# An Antibody Fv on an Immunity Protein 63 Domain: Which Side Chains Matter?

Consider a tryptophan in a loop of the target. In the modelled starting complex, five binder residues touch it. What else does the surface around it ask for?

The target is an Immunity protein 63 domain-containing protein from Oscillospiraceae, possibly one domain of it. The binder is an antibody Fv. Every structure and binding effect described here is computed; nothing was measured.

Target sequence: MGVFLEELKILIDSGGILMDKKEKIKNLIIENTSFLKEVGYDNFIEKSDVWDYTLSYISSNRDHAIEFEVDYRDLDVFVLVTVLEDGKLPSGYYMNKGKQVRTHLEKLFESGKIMDEEWTRIIDIRKEQKDKNERKIIALMNEYSTILKKNINNIQKLCSNEE

Starting design, heavy and light chains: VH: EVKLEESGGGLVQPGGSMKLSCVASRFTFTTSEMNWVRQSPEKGLEWVAQINHEFKDYATHYAESVKGRFTISRDDSKSSVYLQMNNLRAEDTGIYYCTGPSLINWGQGTLVTVSA VL: DIVMTQAAPSVPVTPGESVSISCRSSKSVYDEENGDLLYWFLQRPGQSPQLLIYRASDRYSGVPDRFSGSGSGTAFTLRISRVEAEDVGVYYCMQDVELPVTFGAGTKLELK

The predicted pose of the binder on its target:
């Protein structure tokens, strides 16, 4: 393993394969969200534009999605729970036809259900600085993945009861 | 596909006021600053104002030519951006476009005419 | 403010020819994290501007490969190979490395 990684690194550094910043970040998001496939989100949709990337995991019963929105310029990640319309992502952003259809994960639960320390840490990571490397993304994804794993059943219950 | 639709333009006298609206669909507000850009034969394309998103405290920025007279705002629950224009001048005449980040997405524009 | 200069107000072209449109900035538009923040737009008659090129050389989704951008720092070129009738319009360069966002005056592509 070490010799193989050393050889691959030499090939990349010598101009053989240079992974774009966007592709690195995209791969990090996909790798850190794959656990969702084991808990009822067997399909995802990707959307890329100039400065953003959205990865949307669709629930198996197609009533909601968990979305990861990435800002490539600030290296920020946001997580939303989205109510689907006829099994599809809604055309409105927060509201569609007078109903809330997207809710940021940090606003989905009443105060105290998710430890203040976890939200404070996410806020600190996002605000602390314009970090130029992938460690900011890794830190954000670690925090969000932990919160999601703890609360995935509650999220699914909330989405099933909200018709 | 992203869609931005402006409205609220029309004819107004110098010194008057007008409010423009822009409704966005399929648009990622979490990572999006929003802009107003205007176009006139005399000045061409001119950036007017920007409002950032909630996680940047809705920070606003204005072109010097409109500072103090125009106010950009947003209502994320309605997927909408607004431009309140006060003390309008003849040189404010133009087509006003709503745009997303880095001006990647443009609406069709709404015409504002400031004339006595 | 960064001044964007397009020296040619119009460029006549025969269908099937290739053409280049130039843009210069009064200071570097290079961002150390994101590259040259230089954009090219086409405005067809009666339409709003539409993005062609971002980061100086990256084609936006759906833009034909006969459009290409090049340059760095303060000098940039949009090349259109095998010009078609639908390419008629005004081409603008723009920078968003700093506020205010600024545009060139535009270069009109005209068929001979």
């Amino acid at each position: 393993m070490g010799v193989f990684l050393e050889e691959l690194k030499i090939l990349i550094d010598s101009g053989g394969i240079l992974m774009d910043k966007k592709e690195k970040i995209k791969n990090l998001i996909i790798e850190n969200t794959s656990f969702l496939k084991e808990v009822g989100y067997d399909n995802f949709i990707e959307k890329s534009d100039v400065w953003d990337y959205t990865l949307s995991y669709i629930s198996s019963n197609r009533d909601h999605a968990i979305e990861f929105e990435v800002d490539y310029r600030d290296l920020d990640v946001f997580v939303l729970v989205t109510v689907l319309e006829d099994g599809k992502l809604p055309s409105g952003y927060y509201m569609n036809k007078g109903k809330q259809v997207r809710t940021h994960l940090e606003k989905l639960f009443e105060s105290g259900k998710i430890m203040d320390e976890e939200w404070t840490r996410i806020i600190d990571i996002r605000k602390e600085q314009k970090d130029k490397n992938e460690r900011k993304i890794i830190a954000l994804m670690n925090e969000y993945s932990t919160i999601l794993k703890k609360n995935i059943n509650n999220i699914q219950k909330l989405c099933s009861n909200e018709e | 596909e992203v869609k931005l639709e402006e409205s609220g333009g029309g004819l107004v006298q110098p010194g008057g006021s007008m409010k423009l609206s822009c409704v966005a669909s399929r648009f990622t507000f979490t990572t999006s600053e929003m802009n107003w850009v205007r176009q006139s034969p005399e000045k061409g394309l001119e950036w007017v104002a920007q409002i950032n998103h909630e996680f940047k405290d809705y920070a606003t920025h204005y072109a010097e030519s409109v500072k103090g007279r125009f106010t950009i705002s947003r209502d994320d629950s309605k997927s909408s951006v607004y431009l309140q224009m006060n003390n309008l001048r003849a040189e404010d005449t133009g087509i006003y476009y709503c745009t997303g980040p880095s001006l990647i997405n443009w609406g069709q524009g709404t015409l504002v005419t400031v004339s006595a | 403010d960064i001044v964007m200069t397009q020296a040619a107000p119009s460029v006549p072209v025969t269908p099937g020819e290739s053409v280049s449109i130039s843009c210069r900035s009064s200071k570097s538009v290079y961002d150390e994290e994101n590259g040259d923040l230089l954009y090219w737009f086409l405005q067809r008659p009666g339409q709003s501007p539409q993005l062609l090129i971002y980061r100086a050389s990256d084609r936006y989704s759906g833009v034909p490969d006969r459009f290409s951008g090049s340059g760095s720092g303060t000098a940039f070129t949009l090349r259109i190979s095998r010009v078609e009738a639908e390419d008629v319009g005004v081409y603008y360069c723009m920078q968003d490395v700093e506020l205010p966002v600024t545009f060139g005056a535009g270069t009109k592509l005209e068929l001979k």

Numbering runs sequentially along each chain. H: and L: mark the binder's heavy and light chains; residues without a prefix belong to the target.

The tryptophan is Trp51. Beside it lies Val50, and around them are acids (Asp49, Asp52, Glu69, Asp71, Asp74), bases (Lys21, Arg73, Lys107, Lys132) and a more aromatic area (Phe78, Tyr93, Tyr94, His104). The starting design is the first parent sequence, and each step makes one edit to the current parent.

## 1. L:Glu32Asp

Q: L:Glu32 sits in CDR-L1 and has no steady contact with the target. What does L:Glu32Asp do, keeping the acid but shortening it by one carbon?

A: It is predicted to bind about equally well, and the parent sequence stays. L:Asp32 has no steady contact either. Probably a small change that preserves charge matters little where nothing is being touched.

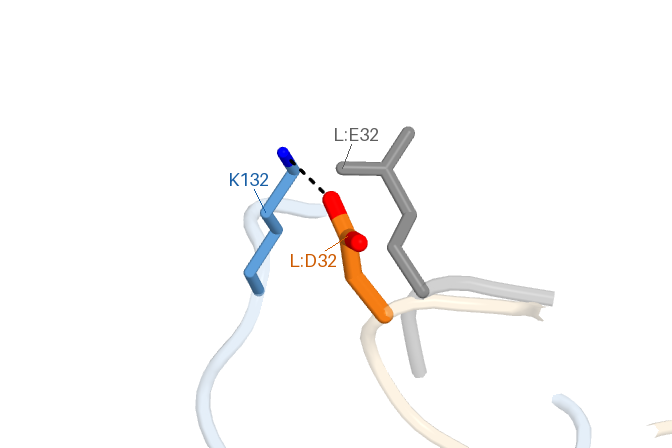
L:Glu32Asp near target Lys132, with the old side chain gray, the new one orange and the target blue. Dashes in these pictures mark polar contacts in a single prediction; the text goes by what most predictions agree on, which may be fewer bonds.

## 2. H:Ser102Thr

Q: In CDR-H3, H:Ser102 hydrogen-bonds to Trp51. Threonine keeps the hydroxyl and adds a methyl group. How does H:Ser102Thr fare?

A: Far worse binding is predicted, so the edit is dropped. The model no longer settles on a reliable placement, leaving no new contacts to interpret. The added bulk may be poorly tolerated here, since the hydroxyl itself is still present.

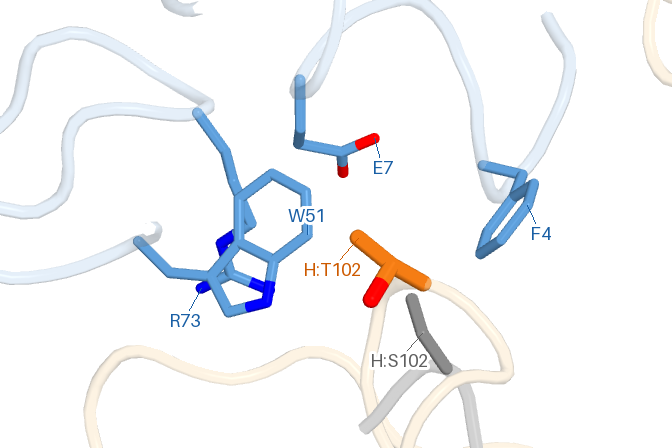
H:Ser102Thr with target residues Phe4, Glu7, Trp51 and Arg73.

## 3. L:Tyr54Gly

Q: L:Tyr54 is a framework residue that packs against Val50. What follows from L:Tyr54Gly, which removes the side chain?

A: This edit is predicted to bind far worse, and the parent sequence is unchanged. No dependable arrangement of the complex emerges. The likely reason is the loss of the aromatic side chain beside Val50.

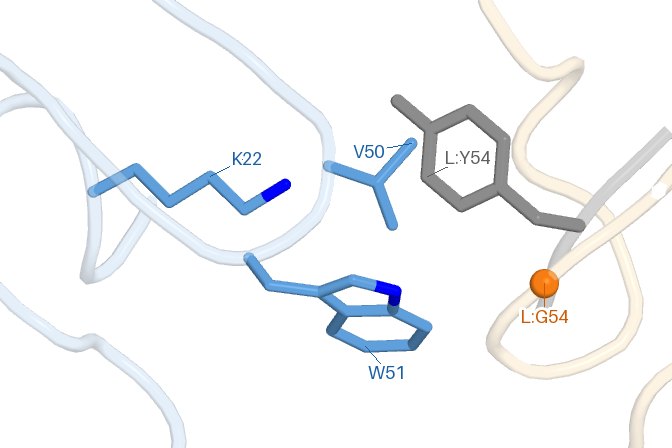
L:Tyr54Gly with target residues Lys22, Val50 and Trp51.

## 4. H:Phe55Gly

Q: H:Phe55, in CDR-H2, packs against Phe78 and His104. What does H:Phe55Gly do to that aromatic meeting point?

A: The edited design is predicted to bind far worse and is not carried forward. Its modelled pose is too uncertain to assign contacts. Glycine offers no ring to set against Phe78 and His104, which plausibly accounts for the drop.

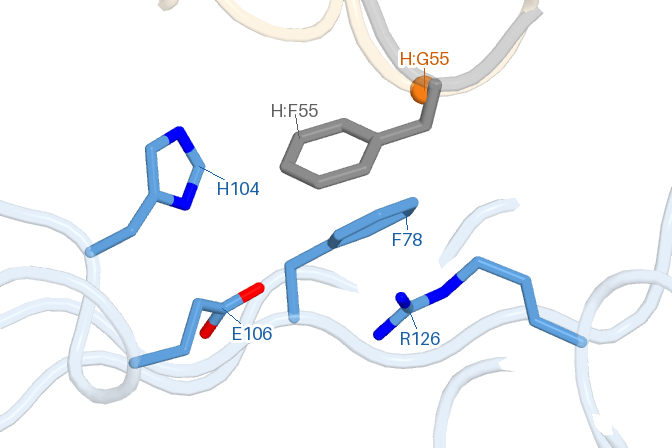
H:Phe55Gly, laid onto the earlier design's pose, with target residues Phe78, His104, Glu106 and Arg126.

## 5. H:Phe55Leu

Q: The same H:Phe55 still touches Phe78 and His104 in the parent sequence. Is a greasy side chain without a ring enough, as in H:Phe55Leu?

A: Again, far worse binding is predicted, and the parent sequence stands. The model gives no trustworthy docking. With glycine and leucine faring alike, the aromatic ring itself seems to matter, beyond simple greasiness.

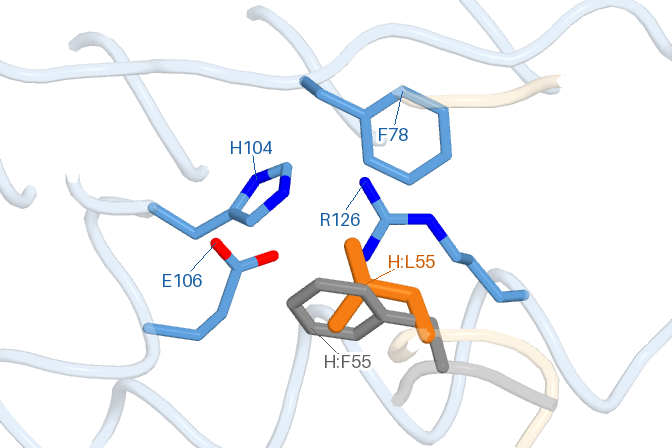
H:Phe55Leu with target residues Phe78, His104, Glu106 and Arg126.

## 6. H:Phe29Ile

Q: H:Phe29 lies in CDR-H1 and makes only slight contact with Tyr93 and Tyr94. What does H:Phe29Ile do, trading a ring for a branched aliphatic chain?

A: It is predicted to bind far worse, so H:Phe29 remains. The computed complex loses its clear placement. Such slight contacts don't explain so large a fall; a role for the ring in shaping the loop is possible but not shown.

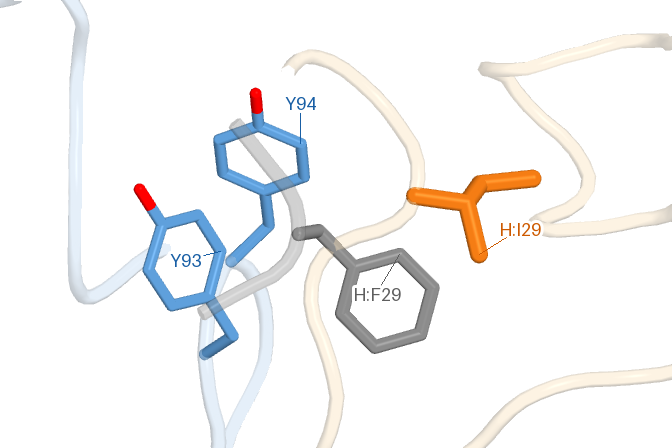
H:Phe29Ile with target residues Tyr93 and Tyr94.

## 7. L:Tyr60Leu

Q: L:Tyr60, in CDR-L2, hydrogen-bonds to Asp49 and packs against both Asp49 and Val50. What happens with L:Tyr60Leu, which keeps a greasy side chain but gives up the hydroxyl and the ring?

A: A far worse binder is predicted, and the edit is set aside. No firm pose remains from which to read contacts. Leucine cannot hydrogen-bond to Asp49 through its side chain, and that loss may contribute.

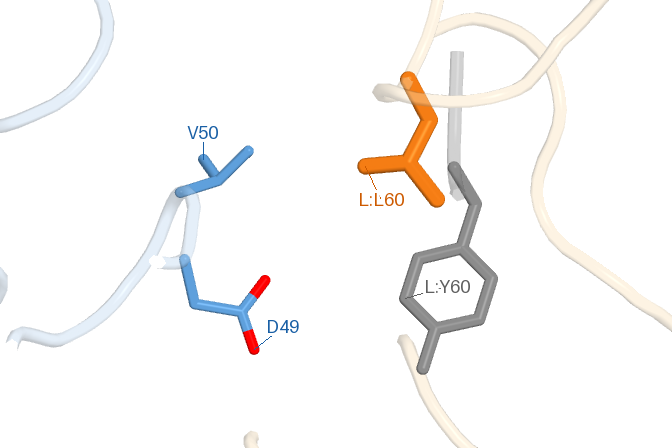
L:Tyr60Leu with target residues Asp49 and Val50.

## 8. H:Glu33Leu

Q: H:Glu33, in CDR-H1, forms a salt bridge with Arg73. What does the uncharged H:Glu33Leu do there?

A: Binding is predicted to be far worse, and the parent sequence keeps its glutamate. The model finds no convincing way to seat the edited binder. Losing the negative charge opposite Arg73 is the probable cause.

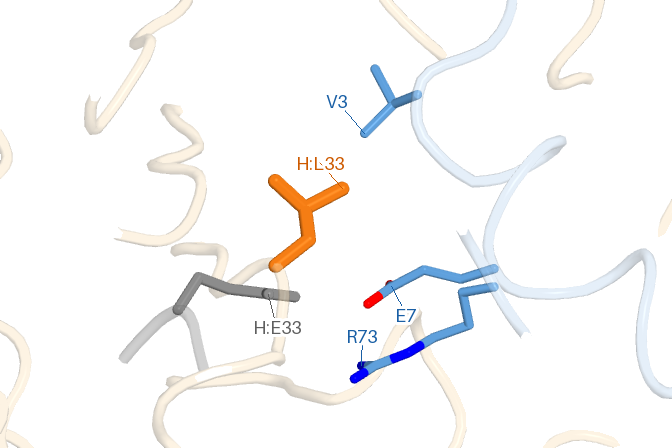
H:Glu33Leu with target residues Val3, Glu7 and Arg73.

## 9. H:Ser102Gln

Q: Back at H:Ser102, with its hydrogen bond to Trp51, what does the longer, still polar H:Ser102Gln do?

A: It is predicted to bind worse, though the fall is smaller than with threonine, and serine stays. H:Gln102 packs against Trp51 and Arg73, but the hydrogen bond to Trp51 is gone. Both larger replacements lose ground, which fits a preference for a small side chain; why threonine fares worse than glutamine is not clear.

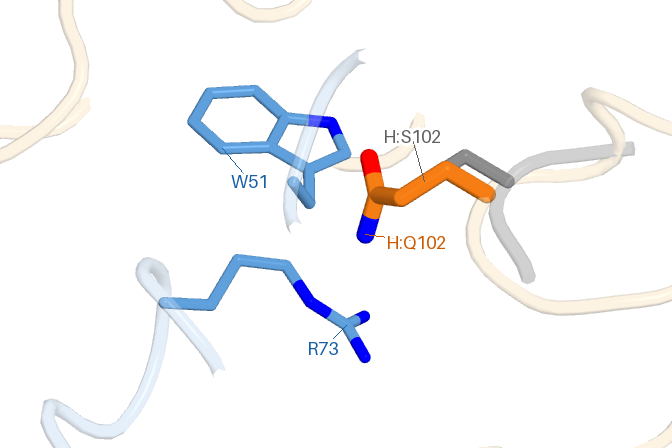
H:Ser102Gln with target residues Trp51 and Arg73.

## 10. L:Tyr54Arg

Q: L:Tyr54 packs against Val50 in the parent sequence. How does L:Tyr54Arg, long and positively charged, compare?

A: The prediction is far worse binding, so tyrosine is retained. Once more the modelled complex has no settled pose. Arginine has length but no aromatic ring, and its charge gains nothing obvious from greasy Val50.

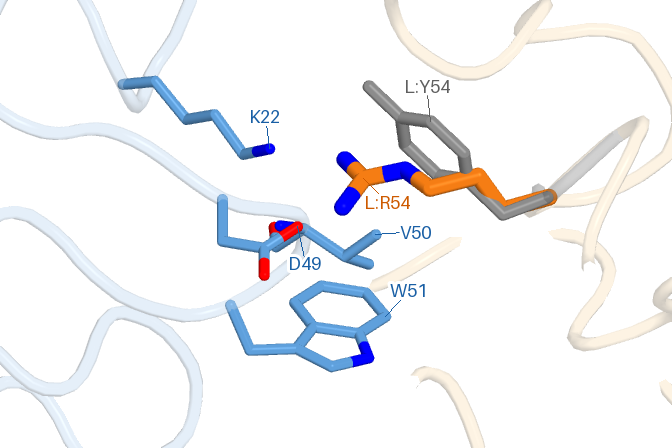
L:Tyr54Arg, laid onto the earlier design's pose, with target residues Lys22, Asp49, Val50 and Trp51.

## 11. L:Tyr60Gly

Q: L:Tyr60 contacts Asp49 and Val50, with a hydrogen bond to the former. What does L:Tyr60Gly do by removing the side chain altogether?

A: It is predicted to bind worse, and the parent sequence remains in place. L:Gly60 makes no steady contact with the target. Losing tyrosine's contacts likely costs binding, but the contacts don't say why leucine fares worse still.

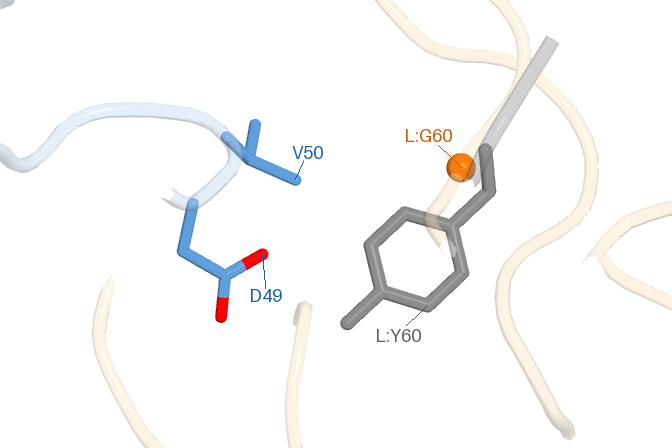
L:Tyr60Gly with target residues Asp49 and Val50.

## 12. H:Thr28Pro

Q: H:Thr28, in CDR-H1, packs against Glu69. What does H:Thr28Pro do, replacing a polar side chain with a rigid, greasy ring?

A: It is predicted to bind better, and the edited design becomes the parent sequence. H:Pro28 now packs against Tyr93. The backbones of H:Phe29 and H:Thr30 hydrogen-bond to Tyr94, as does the H:Thr30 side chain. In exchange, H:Thr30 loses its hydrogen bond to Tyr93, and both H:Thr30 and H:Phe55 lose packing on His104. Proline's greasy surface probably suits an aromatic neighbor better than it would suit charged Glu69.

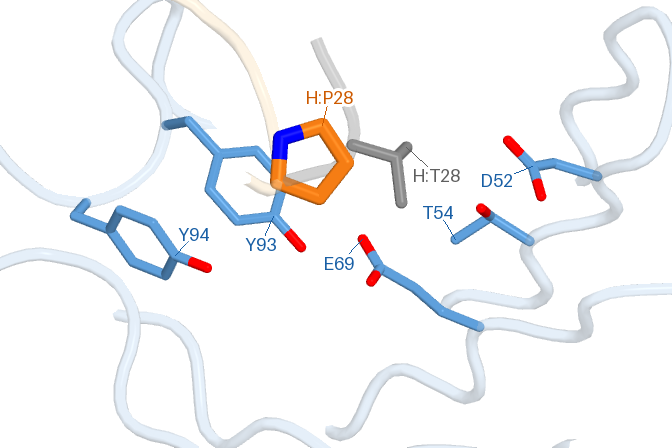
H:Thr28Pro with target residues Asp52, Thr54, Glu69, Tyr93 and Tyr94.

## 13. L:Tyr54Leu

Q: With H:Pro28 in place, L:Tyr54 still packs against Val50. What does L:Tyr54Leu do, keeping the side chain greasy but not aromatic?

A: Far worse binding is predicted, and the parent sequence retains tyrosine. Yet L:Leu54 packs against both Val50 and Trp51, and a salt bridge from H:Glu33 to Arg73 appears. Nearby, H:Ile104 and L:Tyr60 lose their packing on Val50, and L:Tyr39 loses its hydrogen bond to Trp51. Glycine, arginine and leucine all fail to replace tyrosine, so its aromatic character seems important, even where contact with Val50 survives.

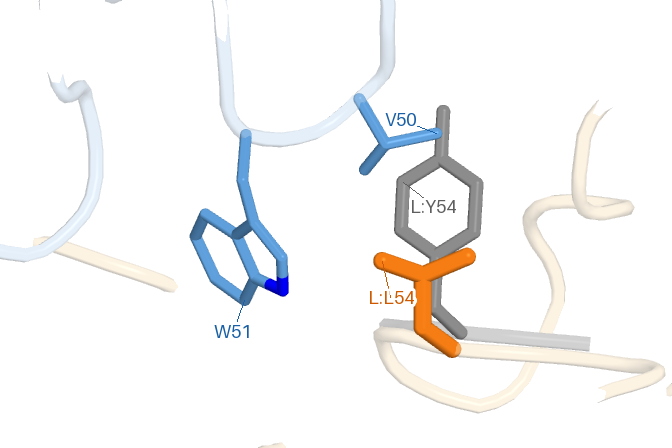
L:Tyr54Leu with target residues Val50 and Trp51.

## 14. H:Pro101Lys

Q: H:Pro101, in CDR-H3, has no steady contact with the target. What does H:Pro101Lys do by putting a long positive side chain there?

A: The edit is predicted to bind better and is carried forward as the new parent sequence. H:Lys101 forms salt bridges with Asp52 and Asp71 and packs against Asp71 and Arg73. Elsewhere, H:Thr31 gains a hydrogen bond to Glu69, H:Glu33 a salt bridge with Arg73, and H:Ser102 a hydrogen bond to Trp51. H:Glu54 no longer sits near like-charged Glu110, while H:Thr31 loses packing on His104 and H:Phe55 on Glu106. The likeliest reason for the gain is the attraction between lysine and the two aspartates.

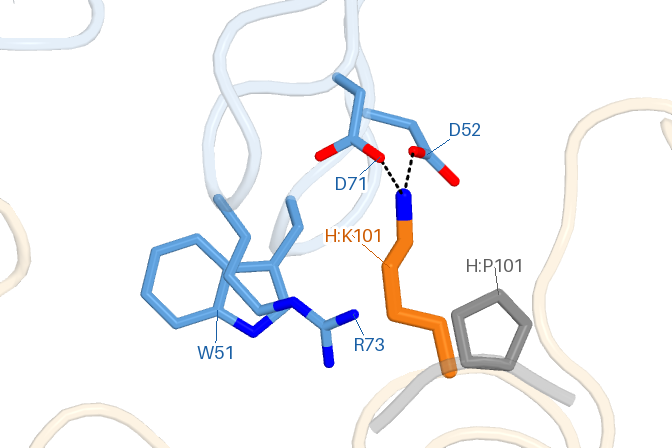
H:Pro101Lys with target residues Trp51, Asp52, Asp71 and Arg73.

## 15. L:Tyr39Ile

Q: L:Tyr39, in CDR-L1, hydrogen-bonds to Trp51. What does L:Tyr39Ile do, since isoleucine's side chain cannot form that bond?

A: It is predicted to bind about equally well, so the parent sequence stays as it is. L:Ile39 has no steady contact with the target, while H:Thr31 packs on His104 and H:Phe55 on Glu106. The lost hydrogen bond may contribute little, or the new packing may offset it.

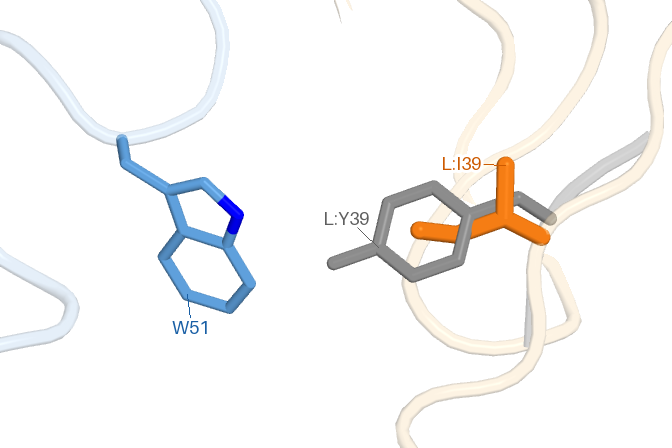
L:Tyr39Ile with target residue Trp51.

## The design that stands at the end

The overall best is the parent sequence carrying H:Thr28Pro and H:Pro101Lys. It is predicted to bind far better than the starting design, with a confidently modelled interface.

Final design, heavy and light chains: VH: EVKLEESGGGLVQPGGSMKLSCVASRFPFTTSEMNWVRQSPEKGLEWVAQINHEFKDYATHYAESVKGRFTISRDDSKSSVYLQMNNLRAEDTGIYYCTGKSLINWGQGTLVTVSA VL: DIVMTQAAPSVPVTPGESVSISCRSSKSVYDEENGDLLYWFLQRPGQSPQLLIYRASDRYSGVPDRFSGSGSGTAFTLRISRVEAEDVGVYYCMQDVELPVTFGAGTKLELK

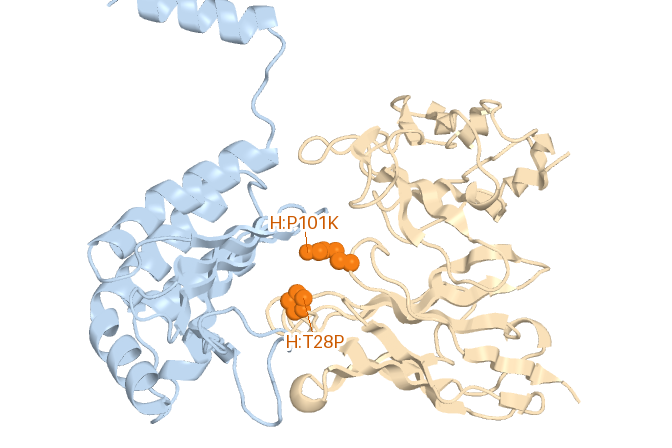
The whole final complex, with the target pale blue, the binder pale orange and the side chains that differ from the start shown as orange spheres.

## What does this target want from a binder?

The predictions favor a binder that matches each patch with its own chemistry. Near Tyr93 and Tyr94, proline at H:28 is preferred to threonine, and H:Phe29 is best left alone, though its contacts don't fully explain why. Against Phe78, an aromatic ring at H:55 is favored; neither glycine nor leucine replaces it.

Charge should be paired with its opposite. An acid at H:33 suits Arg73, and leucine there is predicted to be costly. A lysine at H:101 suits Asp52 and Asp71.

Around Val50 and Trp51, keep tyrosine at L:54, where greasy contact alone is not enough. Keep it at L:60 too, although its hydrogen bond to Asp49 is absent from the final model, so that bond's importance is uncertain. Serine at H:102 is favored over the larger threonine and glutamine. L:Tyr39 looks more replaceable, as does L:Glu32, at least by aspartate.

What to avoid, then, is removing a ring at H:55 or L:54, erasing the charge at H:33, or adding bulk at H:102.